Reading a minibinder's interface with a Frankia plasmid stabilization protein

The starting design is an 87-residue minibinder that lays its second helix across the target's strands and neighbouring loops, with its first and third helices adding contacts at the margins. The target is a plasmid stabilization protein from Frankia, possibly just one domain of it.

Target sequence: MSDLYDVQWSRSARRAIAEELPESVASAVLKLATGPLREEPRRVGKPLHEPFDGLWSARRATYRVIYSIDDDKRLVMIEMVKRRRHSYRP

Starting design: MTREQRRELRRAKRELRRATREYALASIENERSGGRGLEALDRARRRMFDAFGDYADAVYDVTGDDDEAFRKAHEVAESVTAEVLRE

Folding the sequences together gives this model.
């Protein structure tokens, strides 16, 4: 039996997906969230230390996702999604 | 390391130091007030959160080493917190 986590998004994370990220980056984040993050959230990223105890960070080529895992509710909360910085100064 | 990367490292480190100080001070105040500063503490934590990620990304862009990036960001945060607690 495979027990998947439900995934929820903070207001900031939803705005990033809908409005701020390039479409290709947002699509990549959604694929992470609907696949590996639901299946094995502890393998997707690395746990953070104080003062961010309870939070996890996953870095990929173009973005970073911060999330928490609640095993009692079987919930992954995506707290923040941020495009990794690029130089925009020609 | 490029000139742009060096500038971003300095900027992001400075912001992480500032945000960490604000969070540490808000944490002390929340504790002294018996929890009445919780909203301010939450805002400070979110700001520190953003600054922490920016600095770690800046380190990663130079080193290509995610473990080092997180370690260095934690070192900055721990150093600033210790400074505040000594005050």
């Amino acid at each position: 039996m495979s027990d998947l986590y439900d995934v929820q998004w903070s207001r900031s994370a939803r705005r990033a997906i809908a409005e701020e990220l390039p479409e290709s980056v947002a699509s990549a984040v959604l694929k992470l969230a609907t696949g590996p993050l639901r299946e094995e959230p502890r393998r997707v990223g690395k746990p953070l230390h104080e003062p961010f105890d309870g939070l996890w960070s996953a870095r990929r080529a173009t973005y970073r996702v911060i999330y928490s895992i609640d095993d009692d509710k079987r919930l992954v909360m995506i707290e923040m999604v941020k495009r990794r910085r690029h130089s925009y100064r020609p | 390391m490029t000139r742009e990367q060096r500038r971003e490292l300095r900027r992001a480190k400075r912001e992480l130091r500032r945000a960490t100080r604000e969070y540490a001070l808000a944490s002390i105040e929340n504790e002294r007030s018996g929890g009445r500063g919780l909203e301010a503490l939450d805002r400070a934590r979110r700001r520190m959160f953003d600054a922490f990620g920016d600095y770690a990304d800046a380190v990663y862009d130079v080193t290509g080493d995610d473990d080092e990036a997180f370690r260095k960001a934690h070192e900055v945060a721990e150093s600033v917190t210790a400074e505040v607690l000594r005050e």

At one end of the site, binder M48, F49 and F52 gather around the target's own F52, within a nonpolar patch that includes P51, L55 and I66. Further along, binder D50, D54, D57 and D61 form salt bridges with a basic patch made of target R64, K82 and R84. On the third helix, D66 and D67 pair with target R59 and K46.

All structures here are computed, and every change in binding is a prediction rather than a measurement. Each variant is made from, and compared with, the best design so far, called the template.

The first variant combines F49→W, A56→F and F70→H, and is a far poorer predicted binder. It cannot be placed confidently on the target, so there are no new contacts to read. In the template, F49 sits against target F52, L55 and I66, F70 rests on target L48 and S57, and A56 has no steady partner. Crowding by the larger rings is plausible, but no single substitution can be blamed.

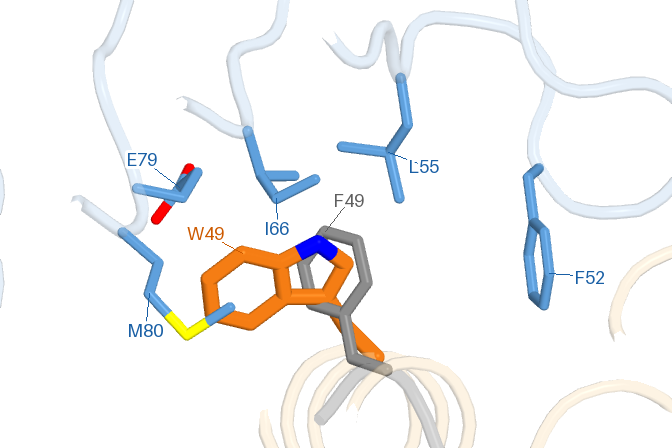
F49→W is shown with target F52, L55, I66, E79 and M80; in the close-ups the old side chain is gray, the new one orange and the target's residues blue. These views use one predicted model apiece and draw its polar contacts as dashes; a bond that most other predictions lack is treated as absent in the text.

With E8→Y, R11→D and D50→Q, the design is a poorer predicted binder. On the first helix, position 8 only grazes target R85 either way, and D11 removes a positive charge near that arginine without finding a partner. On the second, Q50 gives up the salt bridge to target K82, while F49 slips off target I66. The lost charge pair is a likely cost, though it is not tested alone.

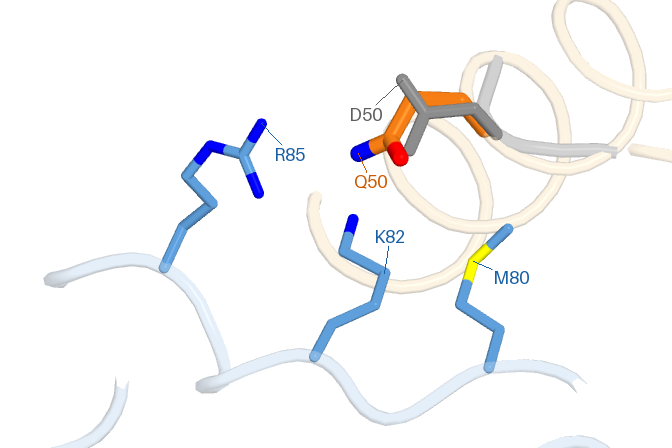
D50→Q is shown with target M80, K82 and R85.

F49→I, on its own, gives a better predicted binder. Isoleucine keeps the contacts with target F52, L55 and I66 and adds M80. Nearby, binder D50 gains a salt bridge to target R64, and binder F52 reaches target L48. A compact, branched side chain seems to fit this patch better than a flat ring, letting its neighbours settle. This variant becomes the template.

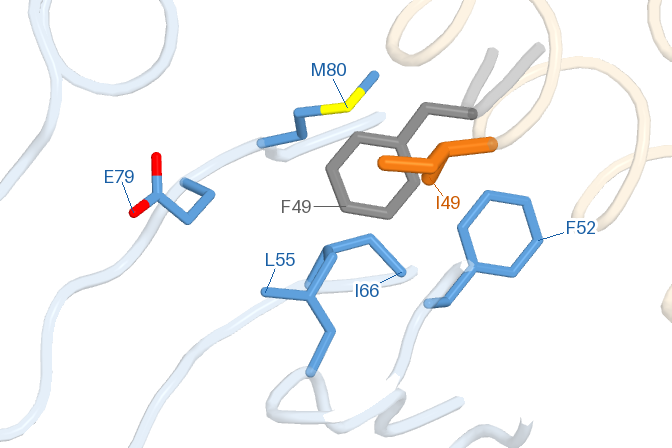
F49→I is shown with target F52, L55, I66, E79 and M80.

Next come A19→R, R46→F and D66→E, which together make a better predicted binder. Position 19, on the first helix, has no steady contact before or after. Binder R46 only skimmed target S12 and M80, whereas F46 lies against E79 and M80, a sensible setting for a ring given methionine's nonpolar side chain. The longer E66 keeps the salt bridge to target R59 and adds one to K46. Either gain could matter, and all three substitutions are carried forward.

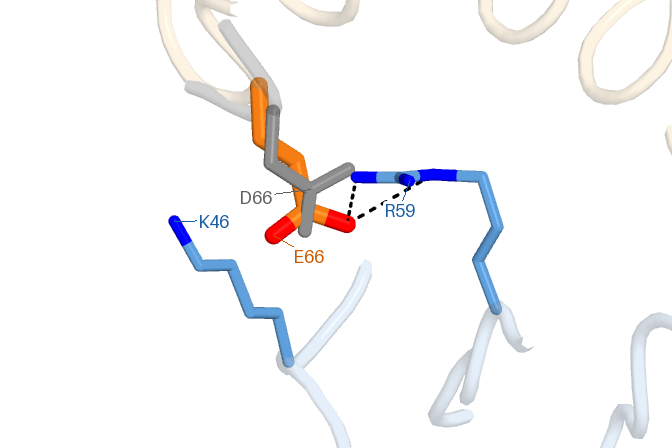
D66→E is shown with target K46 and R59.

A variant carrying F46→W, M48→R and E66→D is a much poorer predicted binder. W46 touches the same target residues as F46. R48 still lies on target P51 and F52, but brings a charge onto a nonpolar surface, and binder R45 loses its hold on both. The shorter D66 drops the salt bridge to target K46. The changes at 48 and 66 are the likelier culprits.

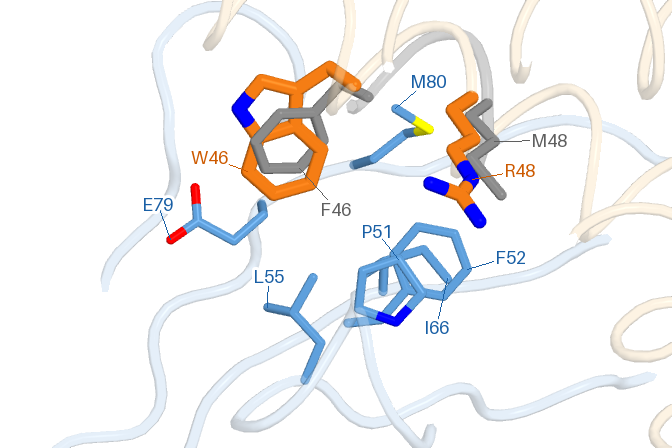
F46→W and M48→R are shown with target P51, F52, L55, I66, E79 and M80.

Changing only M48→Q yields a poorer predicted binder. Glutamine stays on target F52 but leaves P51, as does binder Y23, and small gains elsewhere do not compensate. Because glutamine is about as long as methionine, the result suggests that this loop prefers a nonpolar partner, which would also fit the arginine variant.

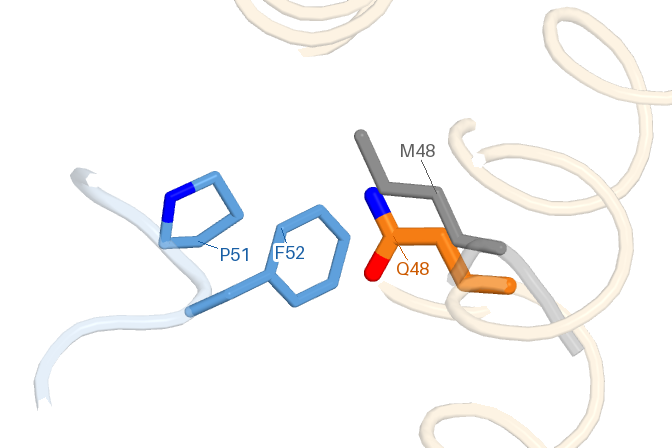
M48→Q is shown with target P51 and F52.

Y23→W, S27→R and K72→Q leave predicted binding about the same. Tryptophan covers target P51 as tyrosine did, in keeping with proline's liking for aromatic rings. Positions 27 and 72 make no steady target contact in either form. Binder H74 picks up a hydrogen bond to the backbone of target E50, with no clear benefit, and the template stands.

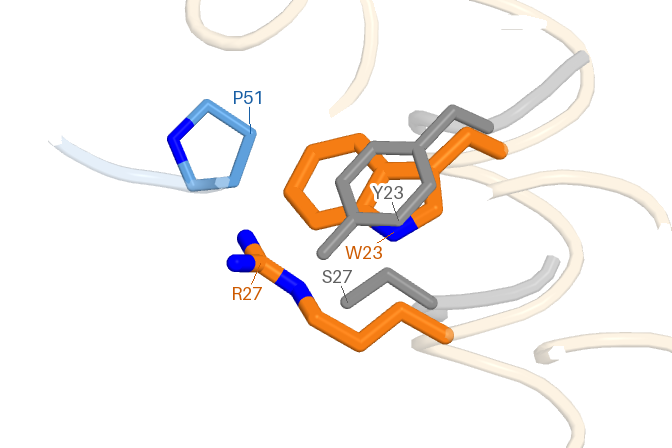
Y23→W and S27→R are shown with target P51.

The single substitution E78→Q makes a comparable predicted binder. Neither side chain at this third-helix position engages the target steadily, so its charge appears to matter little. A distant salt bridge between binder E8 and target R85 disappears without evident cost. The substitution is not kept.

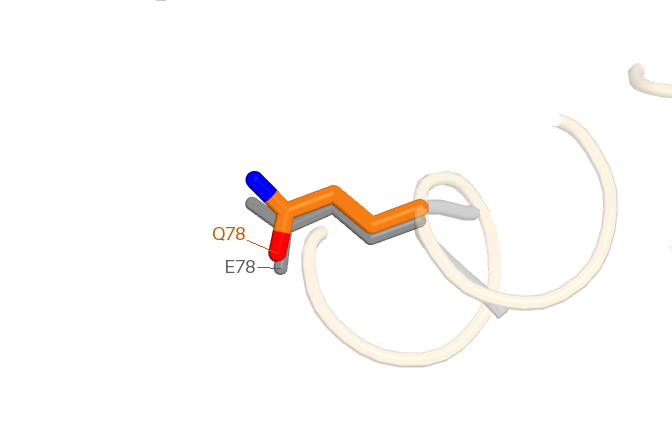
E78→Q is shown, with no target residue close enough to be drawn.

G53→Y produces a far poorer predicted binder. In the template, this second-helix glycine hydrogen-bonds through its backbone to target R64. Tyrosine instead presses against target L48 and R64, while binder D54 loses its salt bridge to K82 and D57 no longer rests on R84. Glycine probably lets the helix approach closely, so a ring here may act as a wedge despite making contacts of its own.

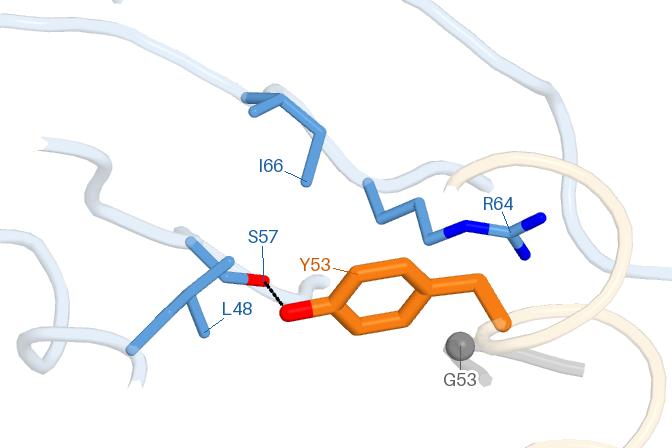
G53→Y is shown with target L48, S57, R64 and I66.

Taken together, I49→Q, D54→E and D57→M give a much poorer predicted binder. No reliable binding arrangement emerges. In the template, I49 sits on target F52 and I66, D54 pairs with R64 and K82, and D57 pairs with R59, R64 and R84. The variant makes a nonpolar contact polar, lengthens one acid and removes another, and these effects cannot be separated.

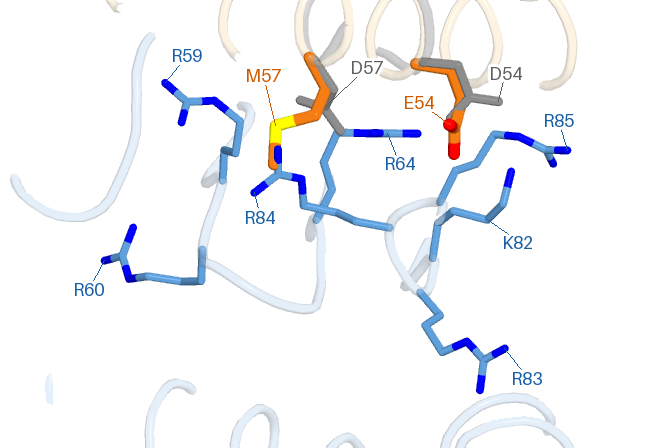
D57→M and D54→E are shown with target R59, R60, R64 and K82 through R85, the variant being laid onto the template's pose.

When D54→N is made alone, the result is a far poorer predicted binder. Asparagine has nearly the shape of aspartate but no charge. It manages a hydrogen bond to target R64 in place of the salt bridges to R64 and K82, and binder D50 also lets go of K82. Negative charge itself seems to be what this position supplies.

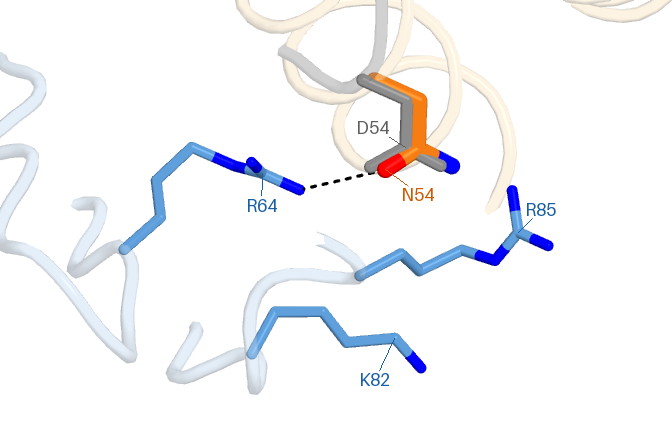
D54→N is shown with target R64, K82 and R85.

The combination of E8→Y, R11→Y and F46→W is a better predicted binder. Y8 trades a salt bridge with target R85 for packing against it, and stays on Y88. Y11 has no steady partner, but removes a positive charge beside R85. The larger W46 keeps target E79 and M80 and extends to L55. Y8 and W46 each appeared in a poorer variant earlier, a reminder that a group's result is no verdict on its members. All three enter the template.

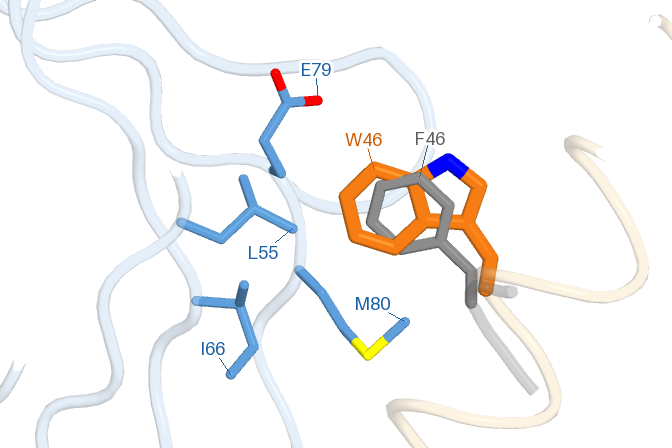
F46→W is shown with target L55, I66, E79 and M80.

W46→F, G53→V and T81→V make a poorer predicted binder. F46 keeps target M80 and meets S12, but loses L55 and E79. Position 81 has no steady contact either way. V53 leans on target R64 and K82 in place of glycine's backbone hydrogen bond, and binder D50 and D54 both lose their salt bridges to R64. This echoes the disruption seen with tyrosine at 53, although the smaller ring at 46 may share the cost.

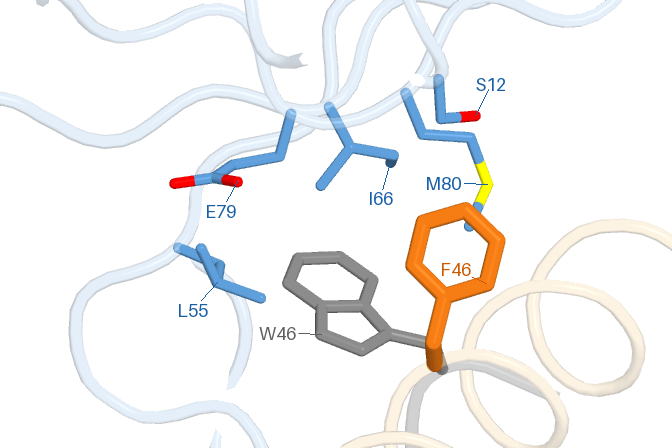
W46→F is shown with target S12, L55, I66, E79 and M80.

With E4→R, D61→F and E66→L, the outcome is a much poorer predicted binder. Position 4 loses only a glancing contact with target Y88. F61 reaches Y88 but forfeits the salt bridge to target R84, and L66 touches target R59 without being able to pair with its charge. Trading acids for nonpolar groups, and adding an arginine, probably suits so basic a surface badly.

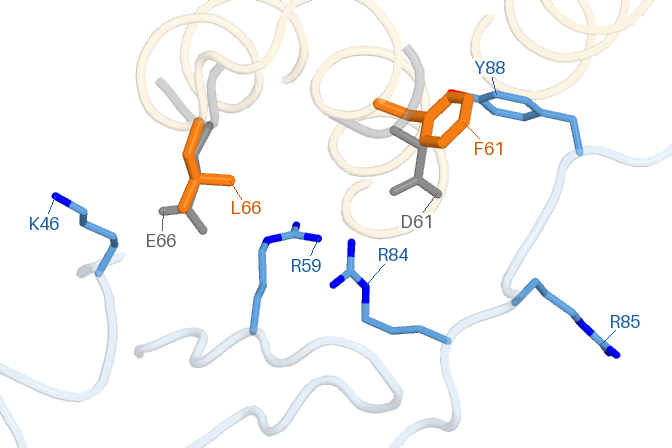
E66→L and D61→F are shown with target K46, R59, R84, R85 and Y88.

A56→V alone gives a poorer predicted binder. Alanine has no steady target contact and valine merely brushes target R59, so the contacts do not explain the drop. Valine's lower helix propensity or its extra bulk could be responsible.

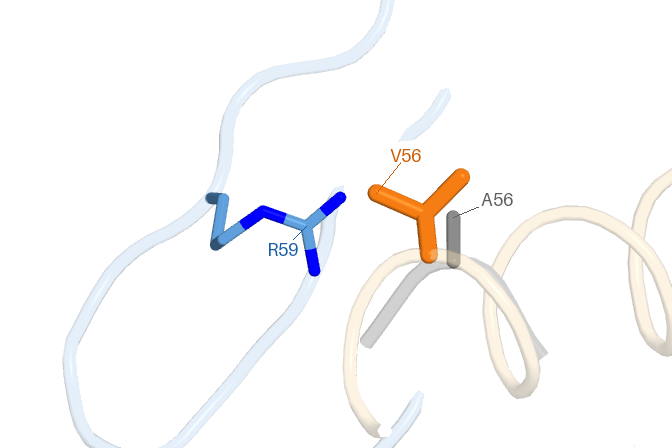
A56→V is shown with target R59.

A variant with E4→M, R45→Q and D57→K is a far poorer predicted binder. Its position on the target is too uncertain for contacts to be read. In the template, E4 is peripheral, R45 hydrogen-bonds to the backbone of target P51 and rests on target F52, and D57 sits among target R59, R64 and R84. A lysine among those arginines should be repelled, though replacing R45 may hurt too.

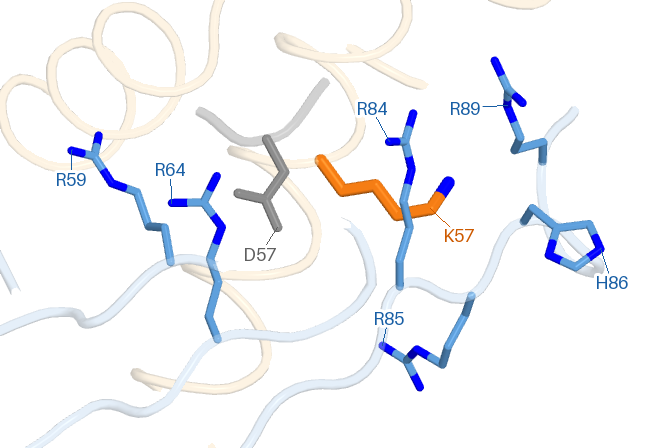
D57→K is shown with target R59, R64, R84, R85, H86 and R89.

The best design overall carries E8→Y, R11→Y, A19→R, R46→W, F49→I and D66→E. It is a far better predicted binder than the start, with a confidently modelled interface.

Final design: MTREQRRYLRYAKRELRRRTREYALASIENERSGGRGLEALDRARWRMIDAFGDYADAVYDVTGDEDEAFRKAHEVAESVTAEVLRE

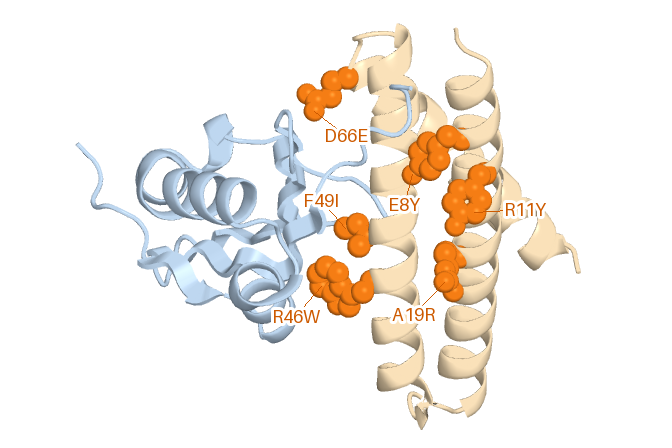
The whole final complex is shown with the target pale blue, the binder pale orange and side chains that differ from the start as orange spheres.

For this target, the predictions favor a second helix that is nonpolar at one end and acidic at the other. They prefer methionine at binder position 48, against target P51 and F52, and isoleucine at 49, among target L48, F52, I66 and M80. An aromatic ring at 46 and tyrosine at 8 belong to the improved designs, though neither is tested alone. Binder R45, F52 and an aromatic residue at 23 complete the grip on the target's P51 and F52.

Facing target K46, R59, R64, K82 and R84, the predictions favor acids at binder positions 50, 54, 57, 61 and 66, with the evidence firmest for D54; D67 also pairs there but is never varied. Between the patches, they favor keeping G53 and A56 small. The things to avoid, by these predictions, are polar side chains in the nonpolar patch, neutral or positive replacements for the acids, and added bulk where the helix runs close to the target.